Scientist: The target is the DUF4864 domain-containing protein from Actinomycetes bacterium.
Target sequence: MAAALALIILTGCSQGGTFGELADGACTDSQGRLVEEHIGAQISAISREDWESAYSYASSGFREVVTLDQFILVIGTEYQMLITSEAIEFGSCTVDSETITQEVRVTNREIDFQLRYELTYVEQTLGVESALVALADPQVNI
Starting nanobody, numbered sequentially along its chain: DVQLVESGGGLVQPGGSLRLSCAASESDFSLYTMAWYRQGPGEQRELVAVILSSGKTIYADSVKGRFTISRDNAKNMVYLLMSNLRPEDTAVYYCNRFGRSPWGQGTQVTVSS

Predicted structure:
């Protein structure tokens, strides 16, 4: 009797495209991929100065209290490394009390910036709440 | 788990001044963009002032020239100095990380003759 094969078939119907329930700890592989896709798409929109698209990746809570013009002003003032980003590298992804935290390394003009992205998942929608910037120790070699 | 405690609200006459304080318990405080928001009676919560990690400030048009946001990274504090207060500044004032939705209790400011 192949009861184990039937269970495998049933679990295979859960596509990796579902975000699933938030549980404290490391993100699942599916959550990690969706979070990276979301952040990557927002940074890509920022690098093209497609501000309406970039803003659409922010959470609904963020957009209720921050206008598009305010968003553009803050990015231009504090997050210039995203506008001119040359490379993006994703680190650990964790969940704590419904907040998803994704470590992101952004390379701009041979300087690495460490960012900590915080996201929510509300009504089956990812949204960026914040990105904290720490200047990674720049290599002095030029 | 960031905890933010607002204080310094009260009742003032029009033209008066208040200084609001926000105490944060986060060790990475100096990295955060911080903001003050307010919600008046029957109104949506609105952004009042932002202070970036660089110390640069951004203000809503309605408060420019009257309000000053500042921070003390050594004490993990954010301040809002409100001058020349008007009845329309009456609201509950909230301190939070810029764009973050979960709100604390806030502090009530009432401007009334």
């Amino acid at each position: 009797m192949a009861a184990a094969l039937a269970l495998i078939i049933l679990t295979g119907c859960s596509q990796g495209g579902t975000f699933g329930e938030l549980a404290d700890g490391a993100c699942t592989d599916s959550q990690g991929r969706l979070v990276e896709e979301h952040i990557g798409a927002q940074i890509s929109a920022i690098s093209r100065e497609d501000w309406e698209s970039a803003y659409s990746y922010a959470s609904s809570g963020f957009r209720e209290v921050v206008t598009l013009d305010q968003f553009i002003l803050v990015i231009g003032t504090e997050y210039q490394m995203l506008i001119t980003s040359e490379a993006i590298e994703f680190g650990s992804c964790t969940v704590d009390s419904e907040t998803i935290t994704q470590e992101v390394r952004v390379t701009n003009r041979e300087i690495d910036f460490q960012l900590r992205y915080e996201l929510t998942y509300v009504e089956q929608t990812l949204g960026v709440e914040s990105a904290l910037v720490a200047l990674a120790d720049p290599q002095v070699n030029i | 788990d960031v905890q933010l405690v607002e204080s310094g609200g009260g009742l003032v006459q029009p033209g008066g001044s208040l200084r609001l304080s926000c105490a944060a318990s986060e060790s990475d405080f100096s990295l955060y963009t911080m903001a003050w928001y307010r919600q008046g009676p029957g109104e949506q919560r609105e952004l009042v002032a932002v202070i970036l990690s660089s110390g640069k400030t951004i203000y809503a048009d309605s408060v420019k020239g009257r309000f000053t946001i500042s921070r003390d990274n050594a004490k993990n504090m954010v301040y809002l100095l409100m001058s020349n207060l008007r009845p329309e500044d009456t609201a509950v004032y909230y301190c939070n990380r810029f764009g973050r939705s979960p709100w604390g209790q806030g502090t009530q400011v009432t401007v009334s003759s």
Both the structures and the binding outcomes here are computed from models, and no experiment has yet tested them.
The starting design is the first reference. What does T to A at position 33, in CDR1, do?

Colleague: That mutant is less likely to bind, by the model. In the reference, the binder's T33 makes only a slight contact with the target's Y79. With A33 the model no longer settles on a reliable placement, so there are no new contacts to read. The mutation removes a hydroxyl and a little bulk, but so light a contact doesn't really explain the drop. The reference is unchanged.

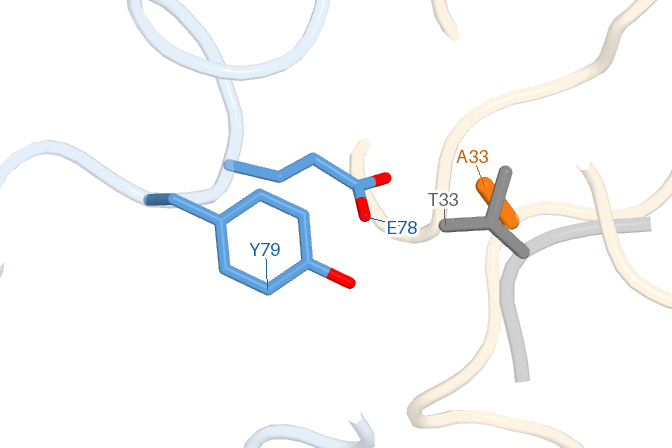
T to A at position 33, with the old side chain in gray, the new one in orange and the target's E78 and Y79 in blue. In every panel, a dashed line is a polar contact in that particular model; the description keeps to bonds found in a majority of the models.

Scientist: Next is a double mutant in CDR3: R to Y at position 97 and G to D at position 99.

Colleague: By the model, this one too is less likely to bind than the reference. The binder's R97 forms a salt bridge with the target's E118, while G99 lies lightly against the target's G61, F62, V65, V66 and E129. The mutant has no dependable predicted pose. Y97 has no positive charge to offer E118, and D99 brings a negative charge close to E129, so either mutation could plausibly hurt. Made together, they can't be told apart. The reference stays.

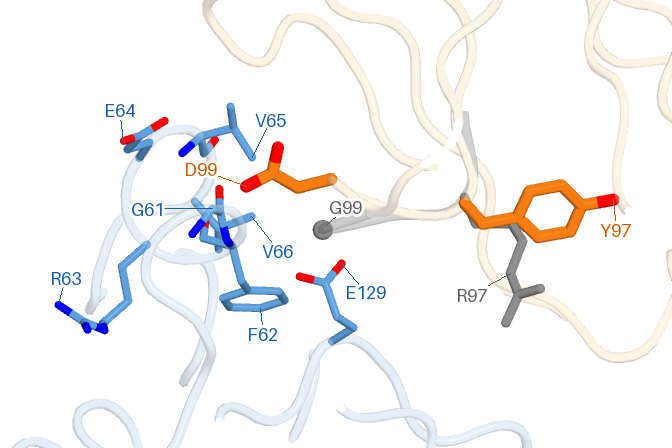
R to Y at position 97 and G to D at position 99, laid onto the earlier design's pose, with the target's G61, F62, R63, E64, V65, V66 and E129.

Scientist: Now three mutations at once: D to E at position 28 and T to I at position 33, both in CDR1, and L to A at position 52 in CDR2.

Colleague: The triple mutant is more likely to bind, by the model, and becomes the reference. E28 keeps the salt bridge that D28 made with the target's R116, as another acid might. I33 now rests against the target's E78 and Y79, a fuller contact than T33 had. A52 gives up L52's contacts with V74 and T77 and keeps only E78.

Elsewhere, the binder's R45 gains contact with the target's V65. L31 loses A134, and two hydrogen bonds to E78 disappear, one from S53 and one from the backbone of S54. So the gain comes with real losses, and the contacts don't say which mutation earned it.

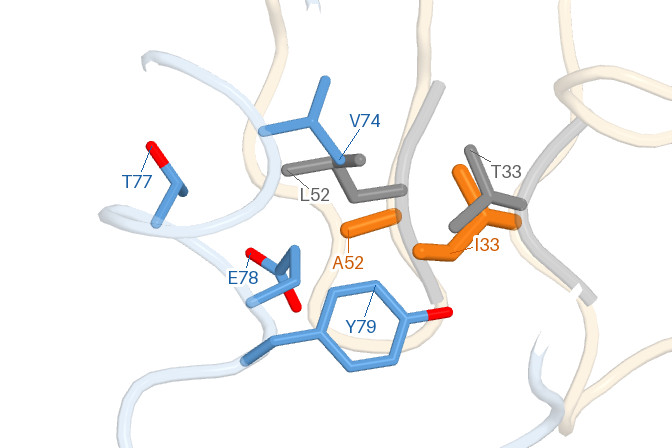
T to I at position 33 and L to A at position 52, with the target's V74, T77, E78 and Y79.

Scientist: On that new reference, take R to W at position 97 together with S to E at position 101, both in CDR3.

Colleague: Much less likely to bind, by the model. R97 is still the salt-bridge partner of the target's E118, and S101 just grazes the target's E129. Neither new residue can be placed with confidence. The likely trouble is charge: W97 can't pair with E118, and E101 sets a second negative charge near E129. The pair doesn't reveal how much each contributes. The reference is kept.

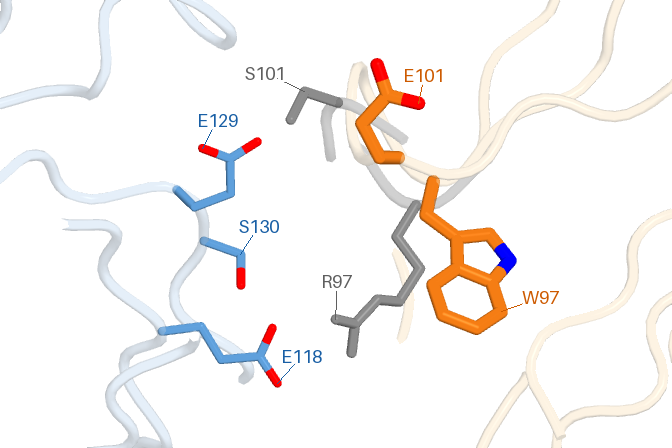
R to W at position 97 and S to E at position 101, with the target's E118, E129 and S130.

Scientist: What about position 101 alone, S to G?

Colleague: The model makes this mutant more likely to bind, and it is the new reference. S101 had only a light touch on the target's E129, and G101 has no lasting contact with the target at all. Little was there to lose, which may be why the mutation is tolerated, but the contacts don't show where the improvement comes from.

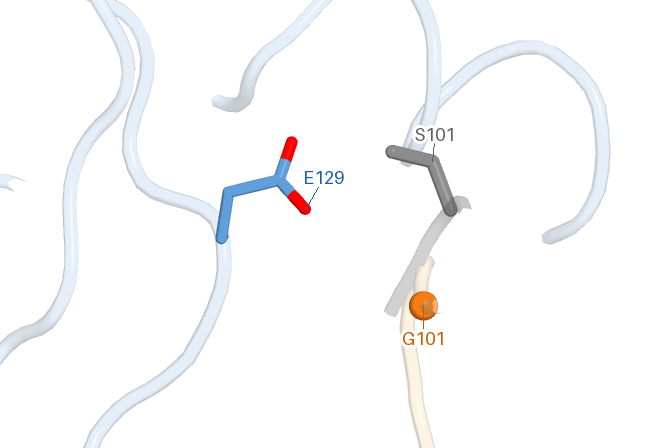
S to G at position 101, with the target's E129.

Scientist: Back to CDR2, then: A to R at position 52.

Colleague: By the model, binding becomes much less likely. A52 sits against the target's E78, and with R52 the predicted complex loses its definition. Charge alone would favor R beside E78, so size is the better suspect: a long side chain may not fit where a very small one does. The reference keeps A52.

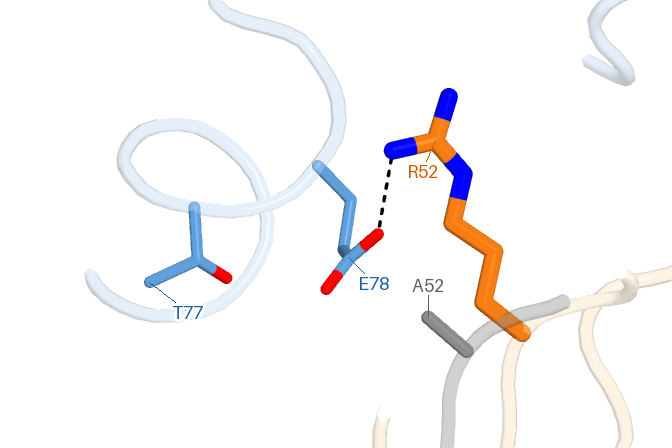
A to R at position 52, with the target's T77 and E78.

Scientist: And two changes to T: L to T at position 31 in CDR1 and I to T at position 58 in CDR2?

Colleague: This double mutant is far less likely to bind, by the model. In the reference, L31 lies against the target's L132, and I58 against its L73 and V74. All of these are greasy contacts, and T is smaller and more polar than L or I, so it probably suits them less well. No trustworthy pose comes out for the mutant, and the result belongs to the pair. The reference doesn't move.

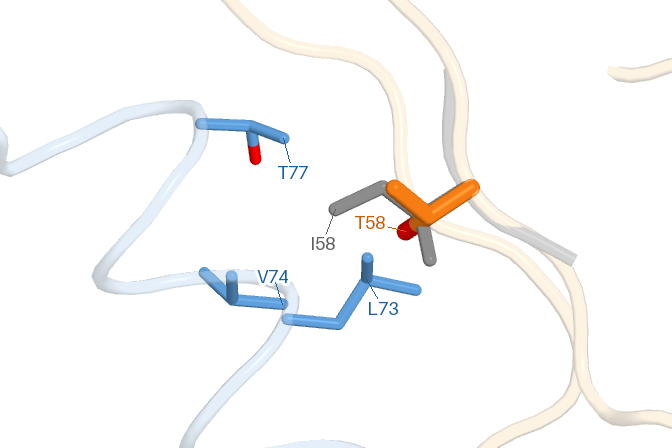
I to T at position 58, with the target's L73, V74 and T77.

Scientist: Position 28 again, in CDR1: E to Y.

Colleague: A large drop: the mutant is much less likely to bind, by the model. E28 holds a salt bridge with the target's R116, and Y28 finds no stable contact on the target. Y has no negative charge to pair with R116, which probably accounts for much of the loss. E28 remains in the reference.

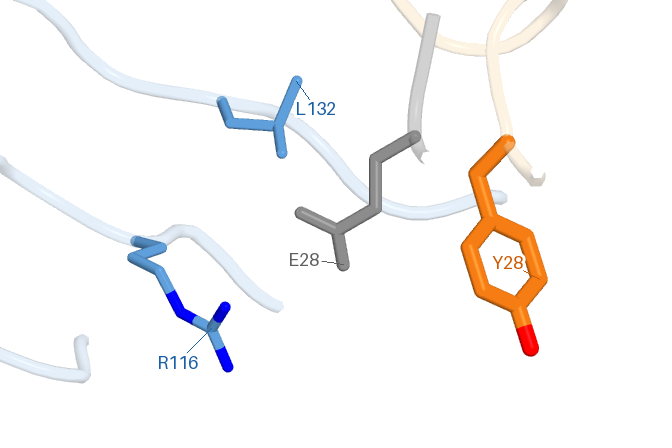
E to Y at position 28, with the target's R116 and L132.

Scientist: Another triple: Y to T at position 32 in CDR1, I to G at position 58 in CDR2, and R to M at position 100 in CDR3.

Colleague: The model rates this mutant much less likely to bind. Y32 rests on the target's L132, I58 on its L73 and V74, and R100 makes a faint contact with E129. None of the replacements has a reliable predicted position. T32 and G58 both give up hydrophobic bulk beside hydrophobic target residues, a plausible cause, though the three mutations can't be separated. The reference stands.

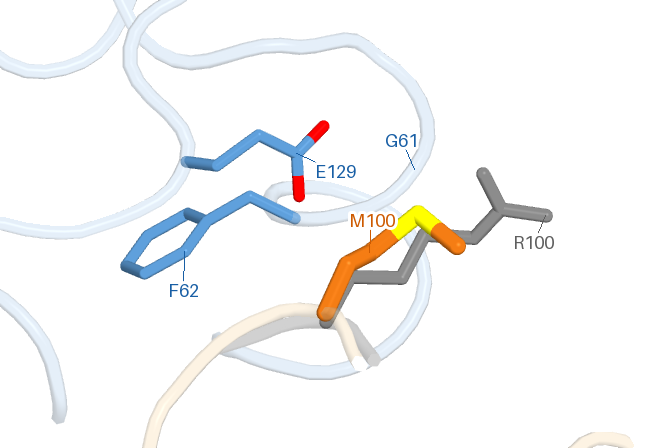
R to M at position 100, with the target's G61, F62 and E129.

Scientist: Position 100 by itself, R to G?

Colleague: More likely to bind, by the model, so G100 enters the reference. In the starting design R100 formed a salt bridge with the target's E118, but in the reference just replaced it only brushed E129. G100 touches E129 just as lightly. With the contact so similar before and after, the contacts leave the gain unexplained.

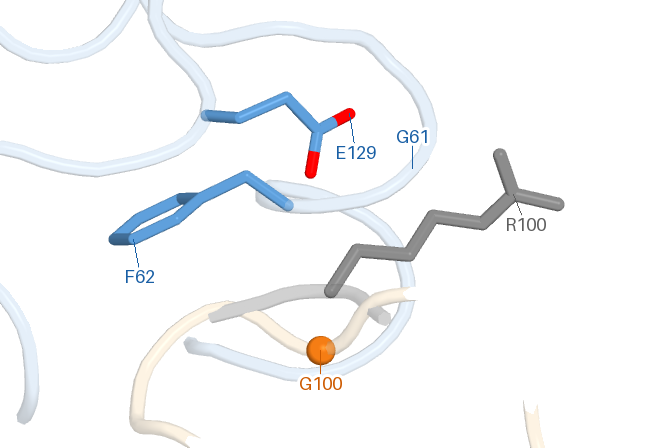
R to G at position 100, with the target's G61, F62 and E129.

Scientist: Then I to D at position 58, with nothing else altered.

Colleague: That makes binding much less likely, by the model. I58 lies against the target's L73, V74 and T77, whereas D58 keeps only L73. A backbone-to-backbone hydrogen bond between the binder's L47 and the target's V65 is lost as well. A charged side chain is a poor match for L73 and V74, which probably explains the fall. The reference keeps I58.

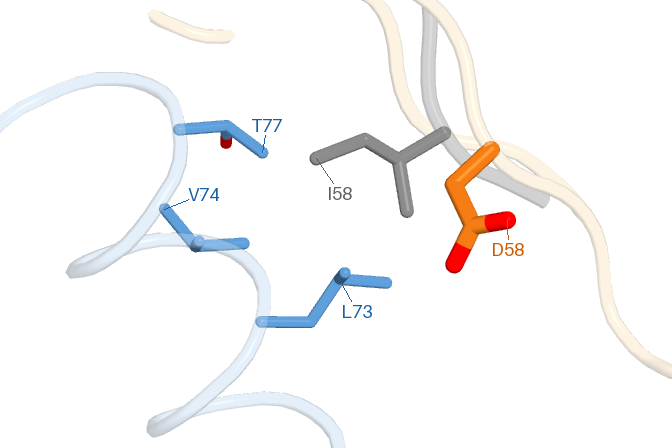
I to D at position 58, with the target's L73, V74 and T77.

Scientist: Two mutations together now: I to D at position 33 in CDR1 and K to S at position 56 in CDR2.

Colleague: The double mutant is more likely to bind, by the model, and takes over as the reference. I33 rested on the target's E78 and Y79; D33 instead makes a hydrogen bond to Y79. K56 had only a glancing contact with T77 and E78, while S56 hydrogen-bonds to E78. Two more hydrogen bonds appear, from the binder's Y32 to the target's E118 and from S54 to E78. Small polar groups seem to suit this polar edge of the target, but credit can't be divided between the two mutations.

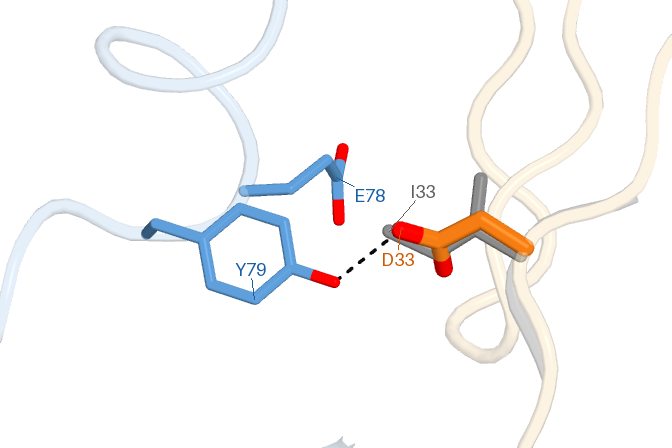
I to D at position 33, with the target's E78 and Y79.

Scientist: What does G to I at position 100 do to that reference?

Colleague: It is less likely to bind, by the model, even though it touches more. G100 has only slight contact with the target's V65 and E129. I100 lies against G61, F62, V65 and E129 and adds a backbone-to-backbone hydrogen bond with E129, and the binder's L47 gains V66. In exchange, Y32 loses its hydrogen bond to E118 and W103 its contact with V65. Perhaps the added bulk costs more in neighboring contacts than it brings. G100 stays in the reference.

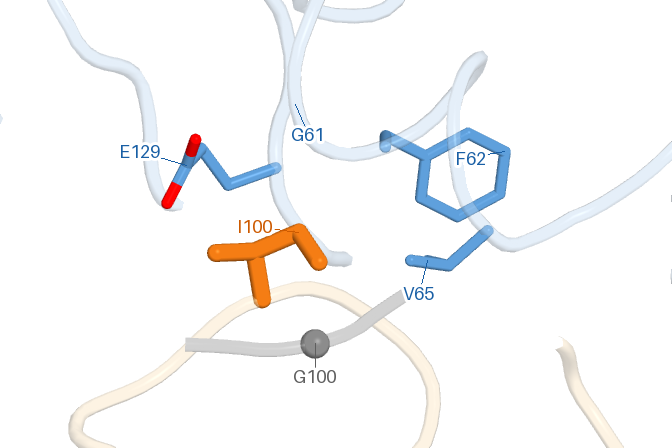
G to I at position 100, with the target's G61, F62, V65 and E129.

Scientist: Three at once: L to A at position 31 and Y to K at position 32, both in CDR1, with S to T at position 54 in CDR2.

Colleague: By the model, the triple mutant is less likely to bind. A31 keeps the same light touch on the target's L132 and V133 that L31 had, and T54 keeps S54's hydrogen bond to E78. The visible change is at position 32: K32 still lies against L132 but lacks Y32's hydrogen bond to E118. That loss may matter, though the mutations weren't tested apart. The reference is as before.

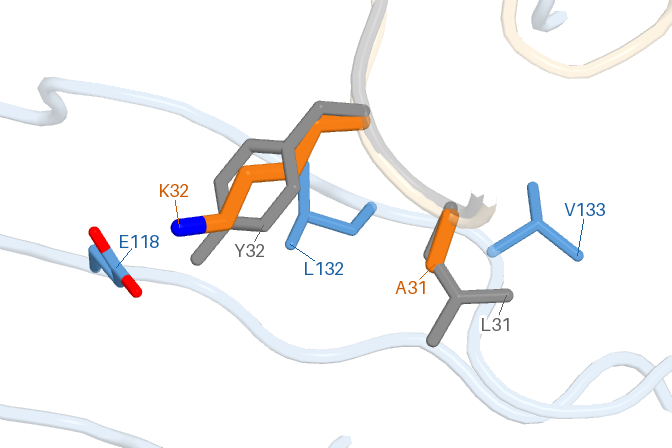
L to A at position 31 and Y to K at position 32, with the target's E118, L132 and V133.

Scientist: E to A at position 28, alone?

Colleague: Less likely to bind, by the model. The salt bridge between E28 and the target's R116 goes, and A28 has no lasting contact to replace it. Like Y28, A28 carries no charge for R116, which fits the loss. E28 is retained.

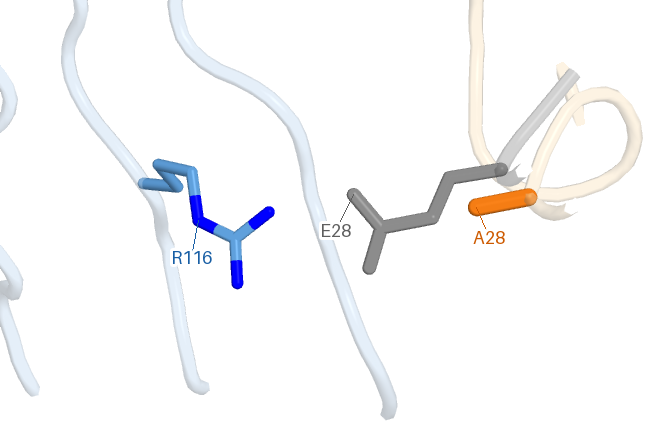
E to A at position 28, with the target's R116.

Scientist: And E to S at position 28, S to R at position 56 and G to Y at position 100, combined?

Colleague: Much less likely to bind, by the model, despite some new contacts. R56 forms a salt bridge with the target's E78 and hydrogen-bonds to the backbone of T77. Y100 rests on G61, F62 and E129, with a backbone-to-backbone hydrogen bond to E129. But S28 loses the salt bridge with R116, Y32 loses its hydrogen bond to E118, and W103 no longer reaches V65. Losing the charge pair at R116 probably contributes, though the shares can't be split. The reference holds.

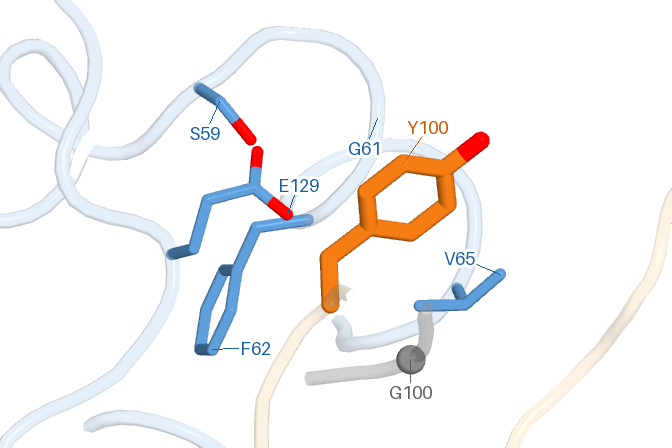
G to Y at position 100, with the target's S59, G61, F62, V65 and E129.

Scientist: Which design is the best overall, and what does this target want from a binder?

Colleague: The best is the reference that gained D33 and S56, and the model makes it far more likely to bind than the starting design.
Final sequence: DVQLVESGGGLVQPGGSLRLSCAASESEFSLYDMAWYRQGPGEQRELVAVIASSGSTIYADSVKGRFTISRDNAKNMVYLLMSNLRPEDTAVYYCNRFGGGPWGQGTQVTVSS

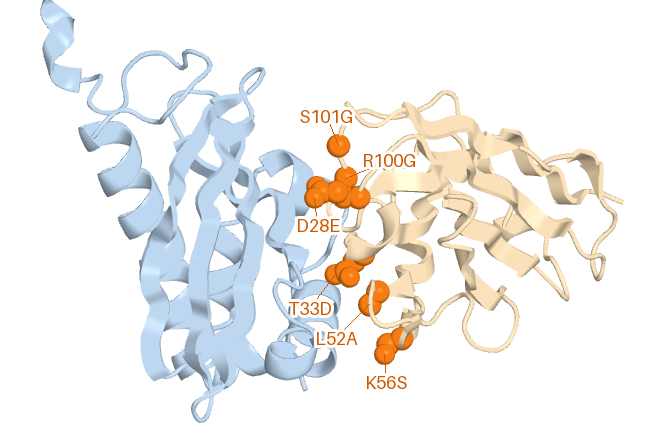
The whole final complex, with the target in pale blue, the binder in pale orange and the side chains that differ from the start as orange spheres.

Colleague: The predictions favor an acid at position 28, facing the target's R116: D and E both keep the salt bridge, while Y or A alone loses it and lowers predicted binding. They favor a greasy side chain at position 58, against L73 and V74. D fails there alone; T and G fail only in combinations.

R97 pairs with E118, and both mutants lacking it do worse, though each carries a second mutation. Y32 also looks worth keeping, for L132 and E118, with the same doubt. F98, against F62, V66 and V74, and the framework's Y37, R45 and W103, against V65, complete the greasy contacts but were never varied.

Near E78 and Y79, small or polar residues do well: A52, D33, S54 and S56. R at position 52 is clearly disfavored, but the gains with A52, D33 and S56 came in combinations. In CDR3, G is favored at both 100 and 101. Bulk at position 100 is best avoided even when it adds contacts, and so, more tentatively, is extra negative charge near E129.